# Editing a minibinder against a carboxypeptidase regulatory-like domain

The surface this minibinder covered combined hydrophobic strand residues, polar and charged loops, and a short helical stretch. It belonged to a carboxypeptidase regulatory-like domain-containing protein from Planctomycetaceae.

Target sequence: MLPSYNTTAFHLCLLLLIALSGCNSSNTPEIPLAPVAGTVMADGQPVVKAMVTFFPNGDTIGKPSFGLTDEKGHYELNFVDDRKGCLPGKHLVTISKFAQPDGSPFPKDMAPEMQTANGIEHIPARFSSSQQTKLYAEVSAEGGQFPFEISLK

Starting binder, 82 residues: MKIEEAIEEVIKLVKKIYGDDIDYDADISKEGKNEYAEISVKKKDSDISFDVYLLLNKDGKIKFIIFDRPDIFETIPFSESR

Structure prediction before any mutation:
């Protein structure tokens, strides 16, 4: 099947020259984003397939950025418009992994009600709730690496 | 699907978990080719309140749902699903 919800054409690849970049997307000034990446480790182990969210905080005004950790606990933030990075400034950070009790993801076709009934949040609320988290990041315009070391005890 | 329909589905799930006595408000914005919603949820006559963050791509497919009360269900990965 094709990459969409990402549908790919079954046709042989024909090189489409997209020479009109910027005409449509340059009508509105874009807020500059800072590139942000990092790792999430819990008690010396990578936290895999966890959502890392940077919520603007304090004087930082705007939308959040999100990153999903990979098999090594590495994440890269994307803004809500798909650009890489996040707004410069102060952020509250949450780390969340809602999954089956053994830590594996839910089957793709499981209904949301069944996911709720069968799943658990693997990350304590002191990291996974924006109302309780004490994880912070102050992001400069240059961005950077923001590793997180958490304890699940 | 459209962002409004996705919000309705989120709220149906919220009501199944917390009962019909909730209030909510959604702030919808166009973000590049995506549609984004911040849904503030409050259960009436209680201290229960939380936010839900919802992002749809240009084709109306969910890129993620994040319940900022993480005991509800898994967020959908950034990669587009079918």
């Amino acid at each position: 099947m094709l990459p969409s919800y990402n549908t790919t054409a079954f046709h042989l690849c024909l090189l489409l020259l997209i020479a009109l970049s910027g005409c449509n997307s340059s009508n509105t000034p874009e807020i500059p984003l800072a590139p942000v990446a990092g790792t999430v480790m819990a008690d010396g182990q990578p936290v895999v397939k966890a959502m890392v969210t940077f919520f603007p905080n304090g004087d930082t005004i705007g939308k959040p950025s999100f990153g999903l950790t990979d098999e090594k606990g590495h994440y890269e933030l994307n803004f809500v418009d798909d650009r890489k990075g996040c707004l410069p400034g102060k952020h509250l950070v949450t780390i969340s992994k809602f999954a089956q009790p053994d830590g594996s993801p839910f089957p793709k076709d499981m209904a949301p009600e069944m996911q709720t009934a069968n799943g658990i949040e693997h990350i304590p609320a002191r990291f996974s709730s924006s109302q309780q988290t004490k994880l912070y990041a102050e992001v400069s315009a240059e961005g950077g690496q923001f590793p997180f070391e958490i304890s699940l005890k | 699907m459209k962002i409004e329909e996705a919000i309705e589905e989120v709220i149906k799930l919220v009501k199944k978990i917390y009962g019909d006595d909730i209030d909510y408000d959604a702030d919808i914005s166009k973000e590049g080719k995506n549609e984004y919603a911040e849904i503030s949820v409050k259960k009436k006559d209680s201290d229960i309140s939380f936010d839900v963050y919802l992002l749809l791509n240009k084709d109306g497919k969910i890129k993620f749902i994040i319940f900022d009360r993480p005991d509800i269900f898994e967020t959908i990965p950034f990669s587009e699903s079918r």

All structures and outcomes here came from computational prediction, not from measurement.

At the start, the binder's strands lay against target M51, F55, F66 and V80, while its first helix met target P112, E113 and T116. Each step edited the best design so far, called the parent.

## 1. D68Q

The D68Q variant was built from the starting design and was predicted to bind neither more strongly nor more weakly. In a binder loop, glutamine kept aspartate's hydrogen bonds to target S130 and also reached target F55, suggesting that the negative charge was dispensable. The binder shifted, gaining a hydrogen bond from T75 to target S96 but losing one from S49 to target Q131. The edit was not kept.

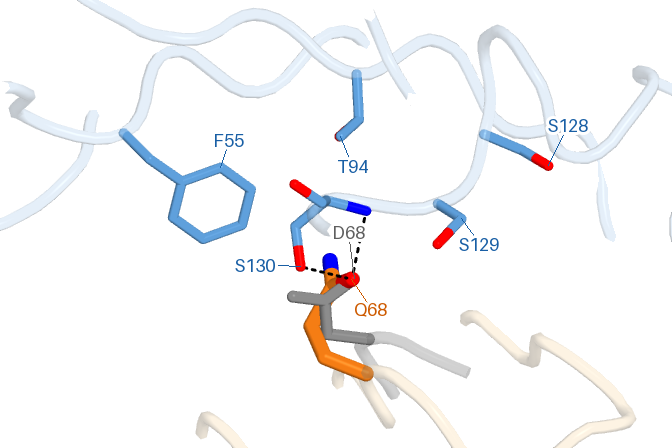
D68Q, with the old side chain in gray, the new one in orange, and target F55, T94 and S128–S130 in blue. In every panel, a dashed line is a polar contact in that particular model; the discussion ignores those that don't recur across predictions.

## 2. I66Y

This step evaluated I66Y, and the result was modelled to bind about as tightly as the parent. On strand 4, isoleucine had rested against target M51 and F66. With the binder in a different pose, tyrosine met target F55 and hydrogen-bonded to the backbone of target S128 and S130. One set of contacts apparently offset the other, and the parent stayed.

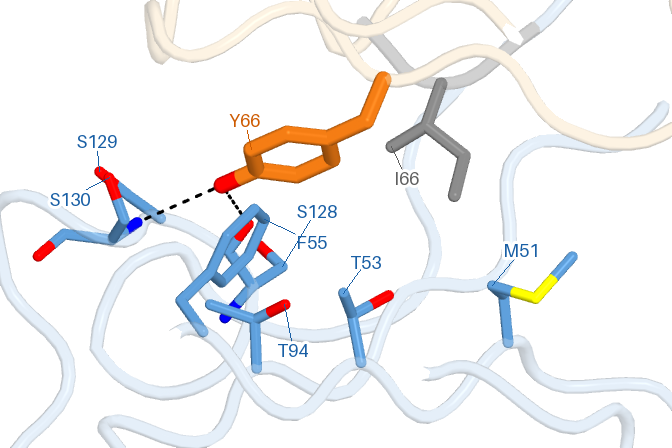
I66Y among target M51, F55, S128 and S130.

## 3. E74I

With E74I, the predicted interaction was reinforced. Glutamate on strand 5 had lacked a stable partner, whereas isoleucine packed against target F98, probably because a nonpolar side chain suited that aromatic ring. The pose also adjusted, bringing binder P70 against target Q131 and binder F73 against target S96 and S128. This variant became the parent.

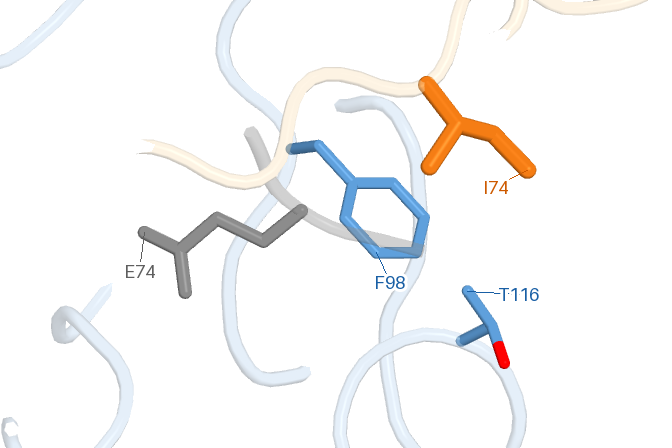
E74I beside target F98 and T116, with the old binder superimposed on the new pose.

## 4. S29F and E38W

The predicted change in binding for S29F with E38W was a large decrease. S29 on strand 1 had only grazed target K63, and E38 on strand 2 had grazed target K63 and P64. The variant could not be placed reliably, so no new contacts explained the loss. Two bulky rings may have crowded this target loop, and neither was kept.

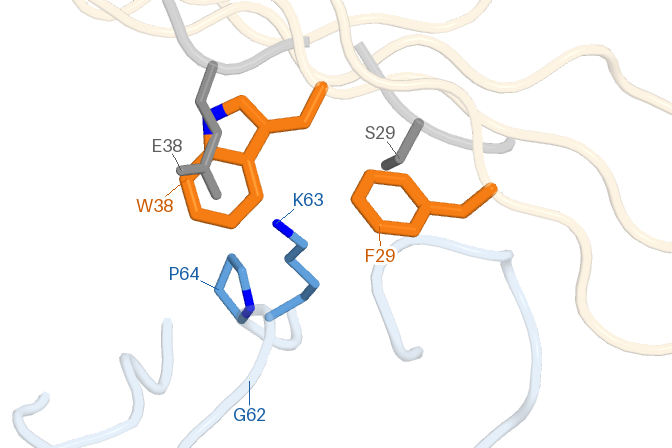
S29F and E38W near target G62, K63 and P64.

## 5. L13F and F73R

Against the parent, L13F with F73R was predicted to make a poorer binder. In helix 1, phenylalanine lost leucine's packing with target P112 and E113 and only brushed target T116. Binder loop residue F73 had nestled among target F55, T94, S96, S128 and S129, but arginine lay against target E121 instead. Either loss could have mattered, and both edits were discarded.

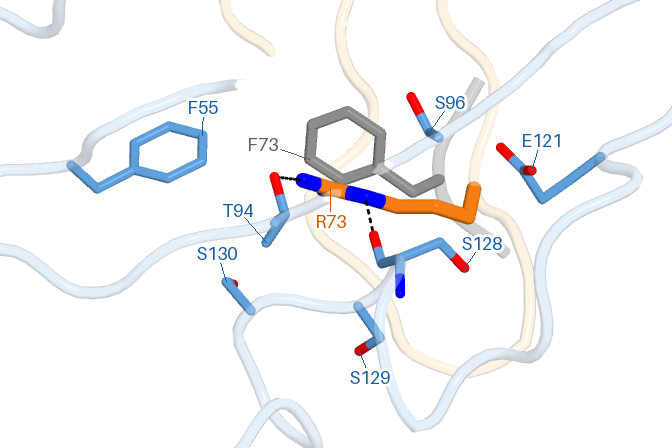
F73R with target F55, T94, S96, E121 and S128.

## 6. G32K

Built from the same parent, the G32K variant was predicted to be the weaker binder. The loop glycine had sat just within reach of target D81, yet lysine formed no salt bridge or other lasting contact. Instead, binder E31 came close to target D81, so repulsion between the two acids may have contributed. Glycine was retained.

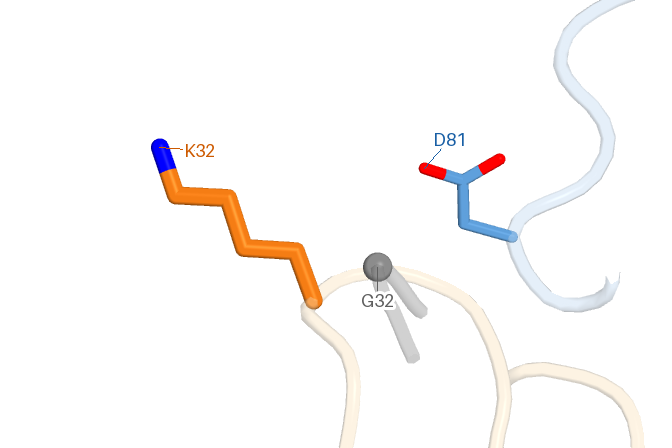
G32K near target D81.

## 7. E31N

Next came E31N, giving a binder expected to hold the target more loosely than the parent. Glutamate on strand 1 had leaned on target V80 and D81, while asparagine engaged only D81, adding a hydrogen bond. The pose moved, and despite some gains elsewhere, binder N34 lost its hydrogen bonds to target V80 and D82, and binder Y36 left target P64. The losses seemingly outweighed the gains, and E31 stayed.

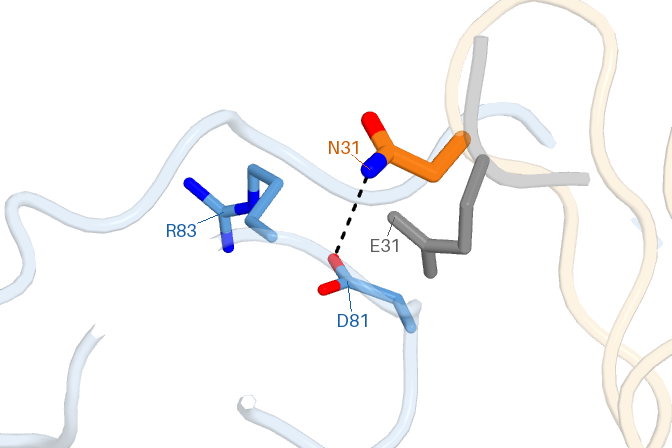
E31N beside target D81 and R83, with the old binder overlaid on the new pose.

## 8. S29R and F73I

With S29R and F73I, the modelled interaction was severely undermined. Replacing the small serine on strand 1 with arginine put a positive charge against target K63, itself positive. In the binder loop, isoleucine only skimmed the site that phenylalanine had filled, and the backbone hydrogen bond to target S96 disappeared as the pose shifted. Repulsion and lost packing were both plausible causes, and the pair was dropped.

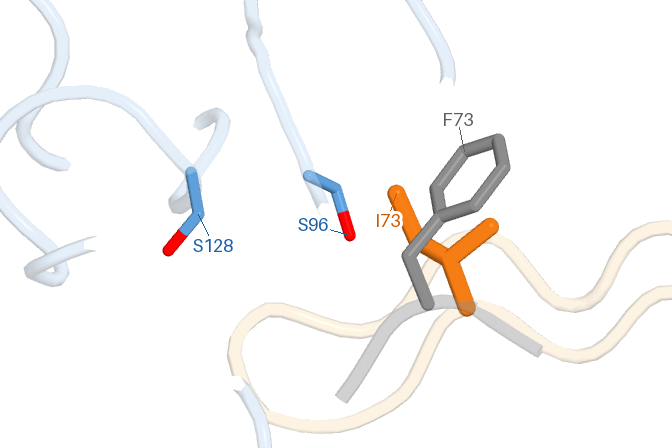
F73I near target S96 and S128, with the old binder aligned to the new pose.

## 9. V14L and P70G

For V14L with P70G, computed binding decreased. Position 14 in helix 1 had no persistent target contact with either side chain. The loop proline had packed against target Q131 and made a backbone hydrogen bond to target Q132, and glycine did neither. A more flexible loop was a reasonable explanation, although an indirect effect of V14L could not be excluded. The parent stood.

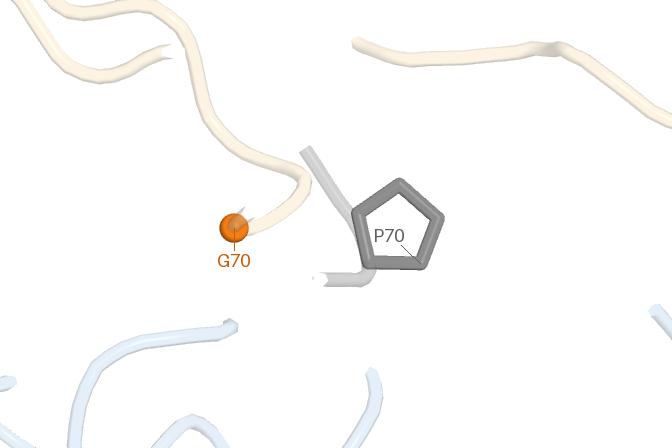
P70G, with the old binder overlaid on the new pose and no target residue near enough to draw.

## 10. L55S and I76V

Compared with the parent, L55S with I76V was predicted to leave a poorer binder. On strand 3, serine gave up leucine's contacts with target F66 and V80. On strand 5, valine lost isoleucine's contact with target P112 and only grazed target Q115. The pose shifted too. Reduced hydrophobic packing at either site could have been responsible, and neither edit was kept.

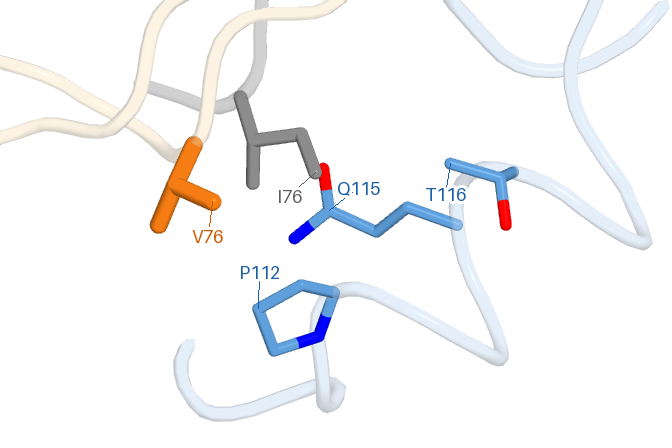
I76V with target P112, Q115 and T116.

## 11. Y36M and K63N

The variant carrying Y36M and K63N was predicted to bind far more weakly than its parent. On strand 2, methionine preserved tyrosine's contacts with target P64 and V80 but not with target K63. The binder's own K63, on strand 4, lost its salt bridge to target D82 on becoming asparagine. The binder also moved, separating its I76 from target P112. The effects could not be disentangled, and the variant was set aside.

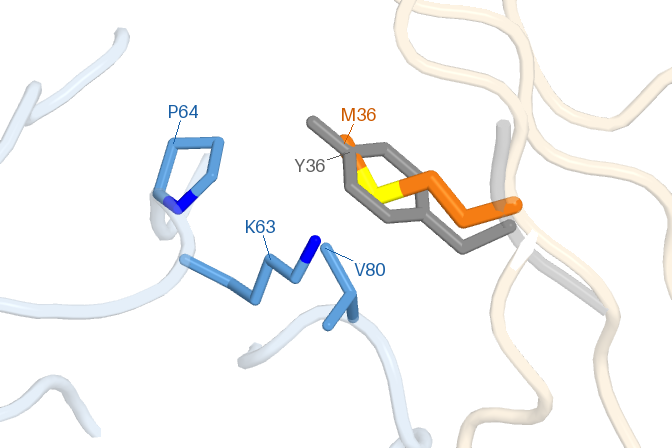
Y36M beside target K63, P64 and V80.

## 12. K63I

K63I was evaluated alone, and the resulting binder was modelled as about as tight as the parent. Isoleucine exchanged the salt bridge with target D82 for packing against target F66. The bridge thus appeared replaceable, suggesting that the previous loss came from Y36M or from asparagine offering little in return. The parent kept its lysine.

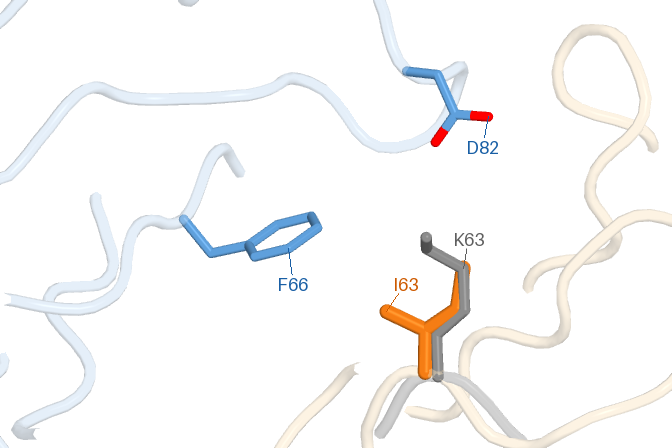
K63I with target F66 and D82.

## 13. I28V and F64N

I28V and F64N together greatly undermined the predicted interaction. I28 on strand 1 had made no consistent target contact, while F64 on strand 4 had rested on target F66. No dependable pose emerged for the variant. Putting a small polar group in place of that aromatic contact may have been costly, but either edit might also have disturbed the fold. Both were dropped.

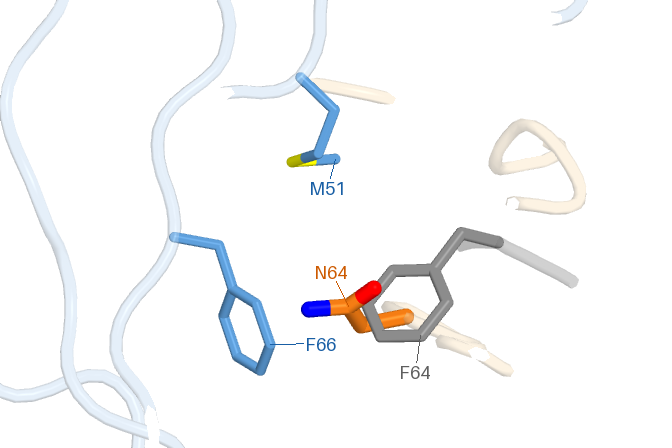
F64N near target M51 and F66.

## 14. I65N and F73Y

The computed change in binding for I65N with F73Y was a steep decrease. I65 on strand 4 had contacted target P112, and binder F73 had occupied the site around target S96. The variant's placement was too uncertain to interpret. Asparagine may have cost hydrophobic packing, or tyrosine's hydroxyl may have fitted poorly. The parent was unchanged.

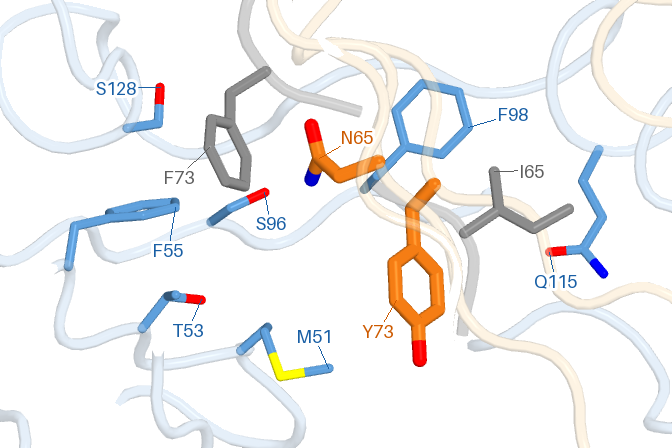
F73Y and I65N overlaid on the earlier design's pose, near target F55, S96, F98, Q115 and S128.

## 15. I72G and F73Q

Against the parent, I72G with F73Q was predicted to make a far better binder. In the loop, glycine gave up isoleucine's contact with target E121 and lightly touched target A125, S128 and S129. Glutamine remained against target S96 and S128, as phenylalanine had, but hydrogen-bonded to target T94 and made a backbone-to-backbone hydrogen bond with target S128. Nearby, binder R69 gained a backbone hydrogen bond to target S129, and binder T75 a hydrogen bond to target S96.

Glycine may have let the loop settle where glutamine could match this hydroxyl-rich surface, although neither edit was tested alone. The pair joined E74I in the new parent.

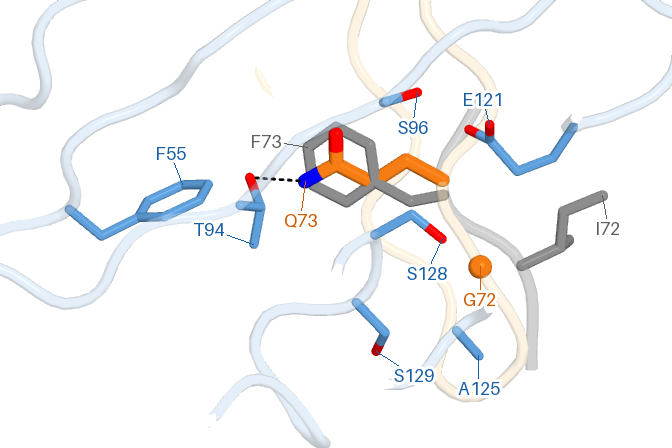
F73Q and I72G among target T94, S96, E121, A125, S128 and S129.

## 16. L13I

The L13I variant, built from the new parent, was predicted to be neither stronger nor weaker. Isoleucine preserved the packing of helix 1 against target P112 and E113, and both it and binder I74 reached target T116. These extra contacts apparently added little, and leucine stayed.

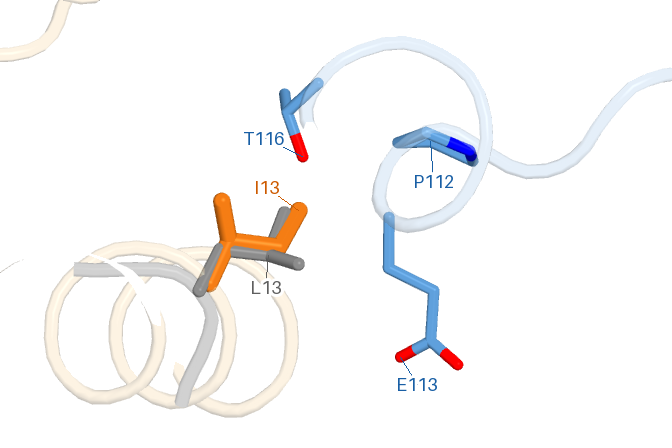
L13I beside target P112, E113 and T116.

## 17. S81P

This step evaluated S81P, and the binder was expected to be about as tight as the parent. Neither serine nor proline engaged the target steadily from the binder's C-terminal tail, which probably explained the indifference. The edit was not adopted.

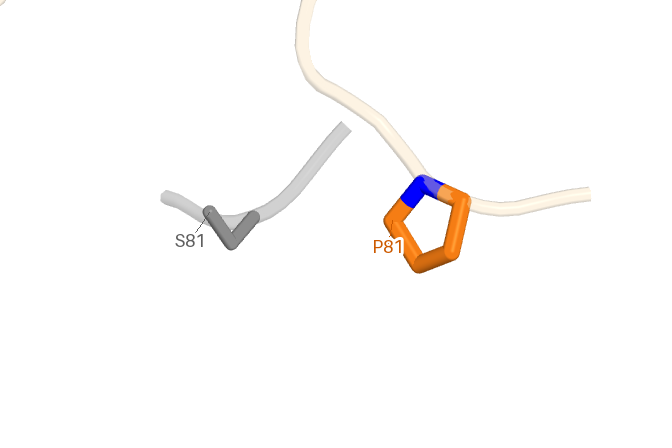
S81P, with the old binder superimposed on the new pose and no target residue close enough to show.

## 18. S81P and R82K

With S81P and R82K, the predicted interaction was essentially undisturbed. Proline again found no partner, and lysine lost the terminal arginine's glancing contacts with target N78 and D82. Those contacts seemed to matter little, and the parent was retained.

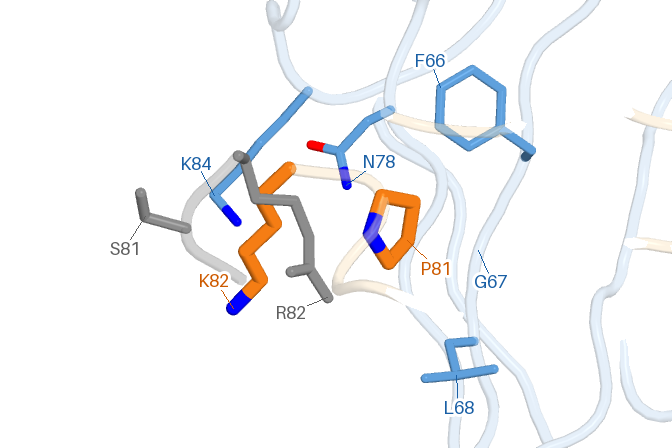
R82K and S81P with target F66, L68, N78 and K84.

## The resulting design and what the target favored

The best design carried I72G, F73Q and E74I. It was predicted to bind far better than the start, with a confidently modelled interface.

Final sequence: MKIEEAIEEVIKLVKKIYGDDIDYDADISKEGKNEYAEISVKKKDSDISFDVYLLLNKDGKIKFIIFDRPDGQITIPFSESR

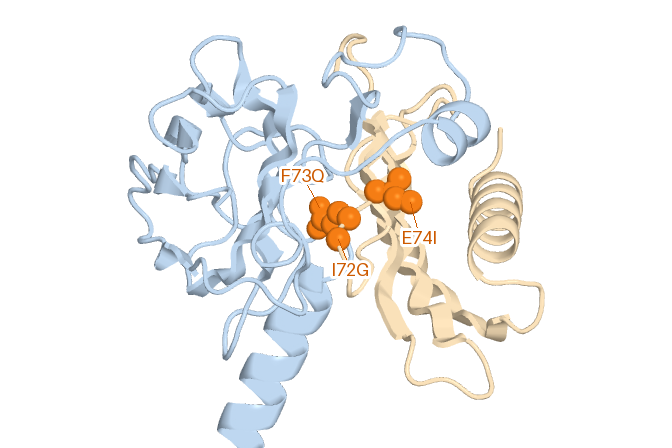
The whole final complex, with the target in pale blue, the binder in pale orange, and side chains that differ from the start as orange spheres.

The predictions favored hydrophobic side chains on the binder's strands: I74 against target F98, F64 and I66 against target F66, Y36 and L55 against target V80, and I65 and I76 against target P112. Beside these, they favored a hydrogen-bonding loop, with P70 retained and G72 and Q73 together facing target T94, S96 and S128–Q132. Much of this evidence came from paired edits, so individual contributions remained uncertain.

Binder position 13 accepted leucine or isoleucine, 63 lysine or isoleucine, 66 isoleucine or tyrosine, and 68 aspartate or glutamine. Near target D81, the predictions preferred the binder's original E31 and G32. They disfavored designs that put bulky or positive residues beside target K63, or that replaced the strands' hydrophobic contact residues with smaller or polar ones.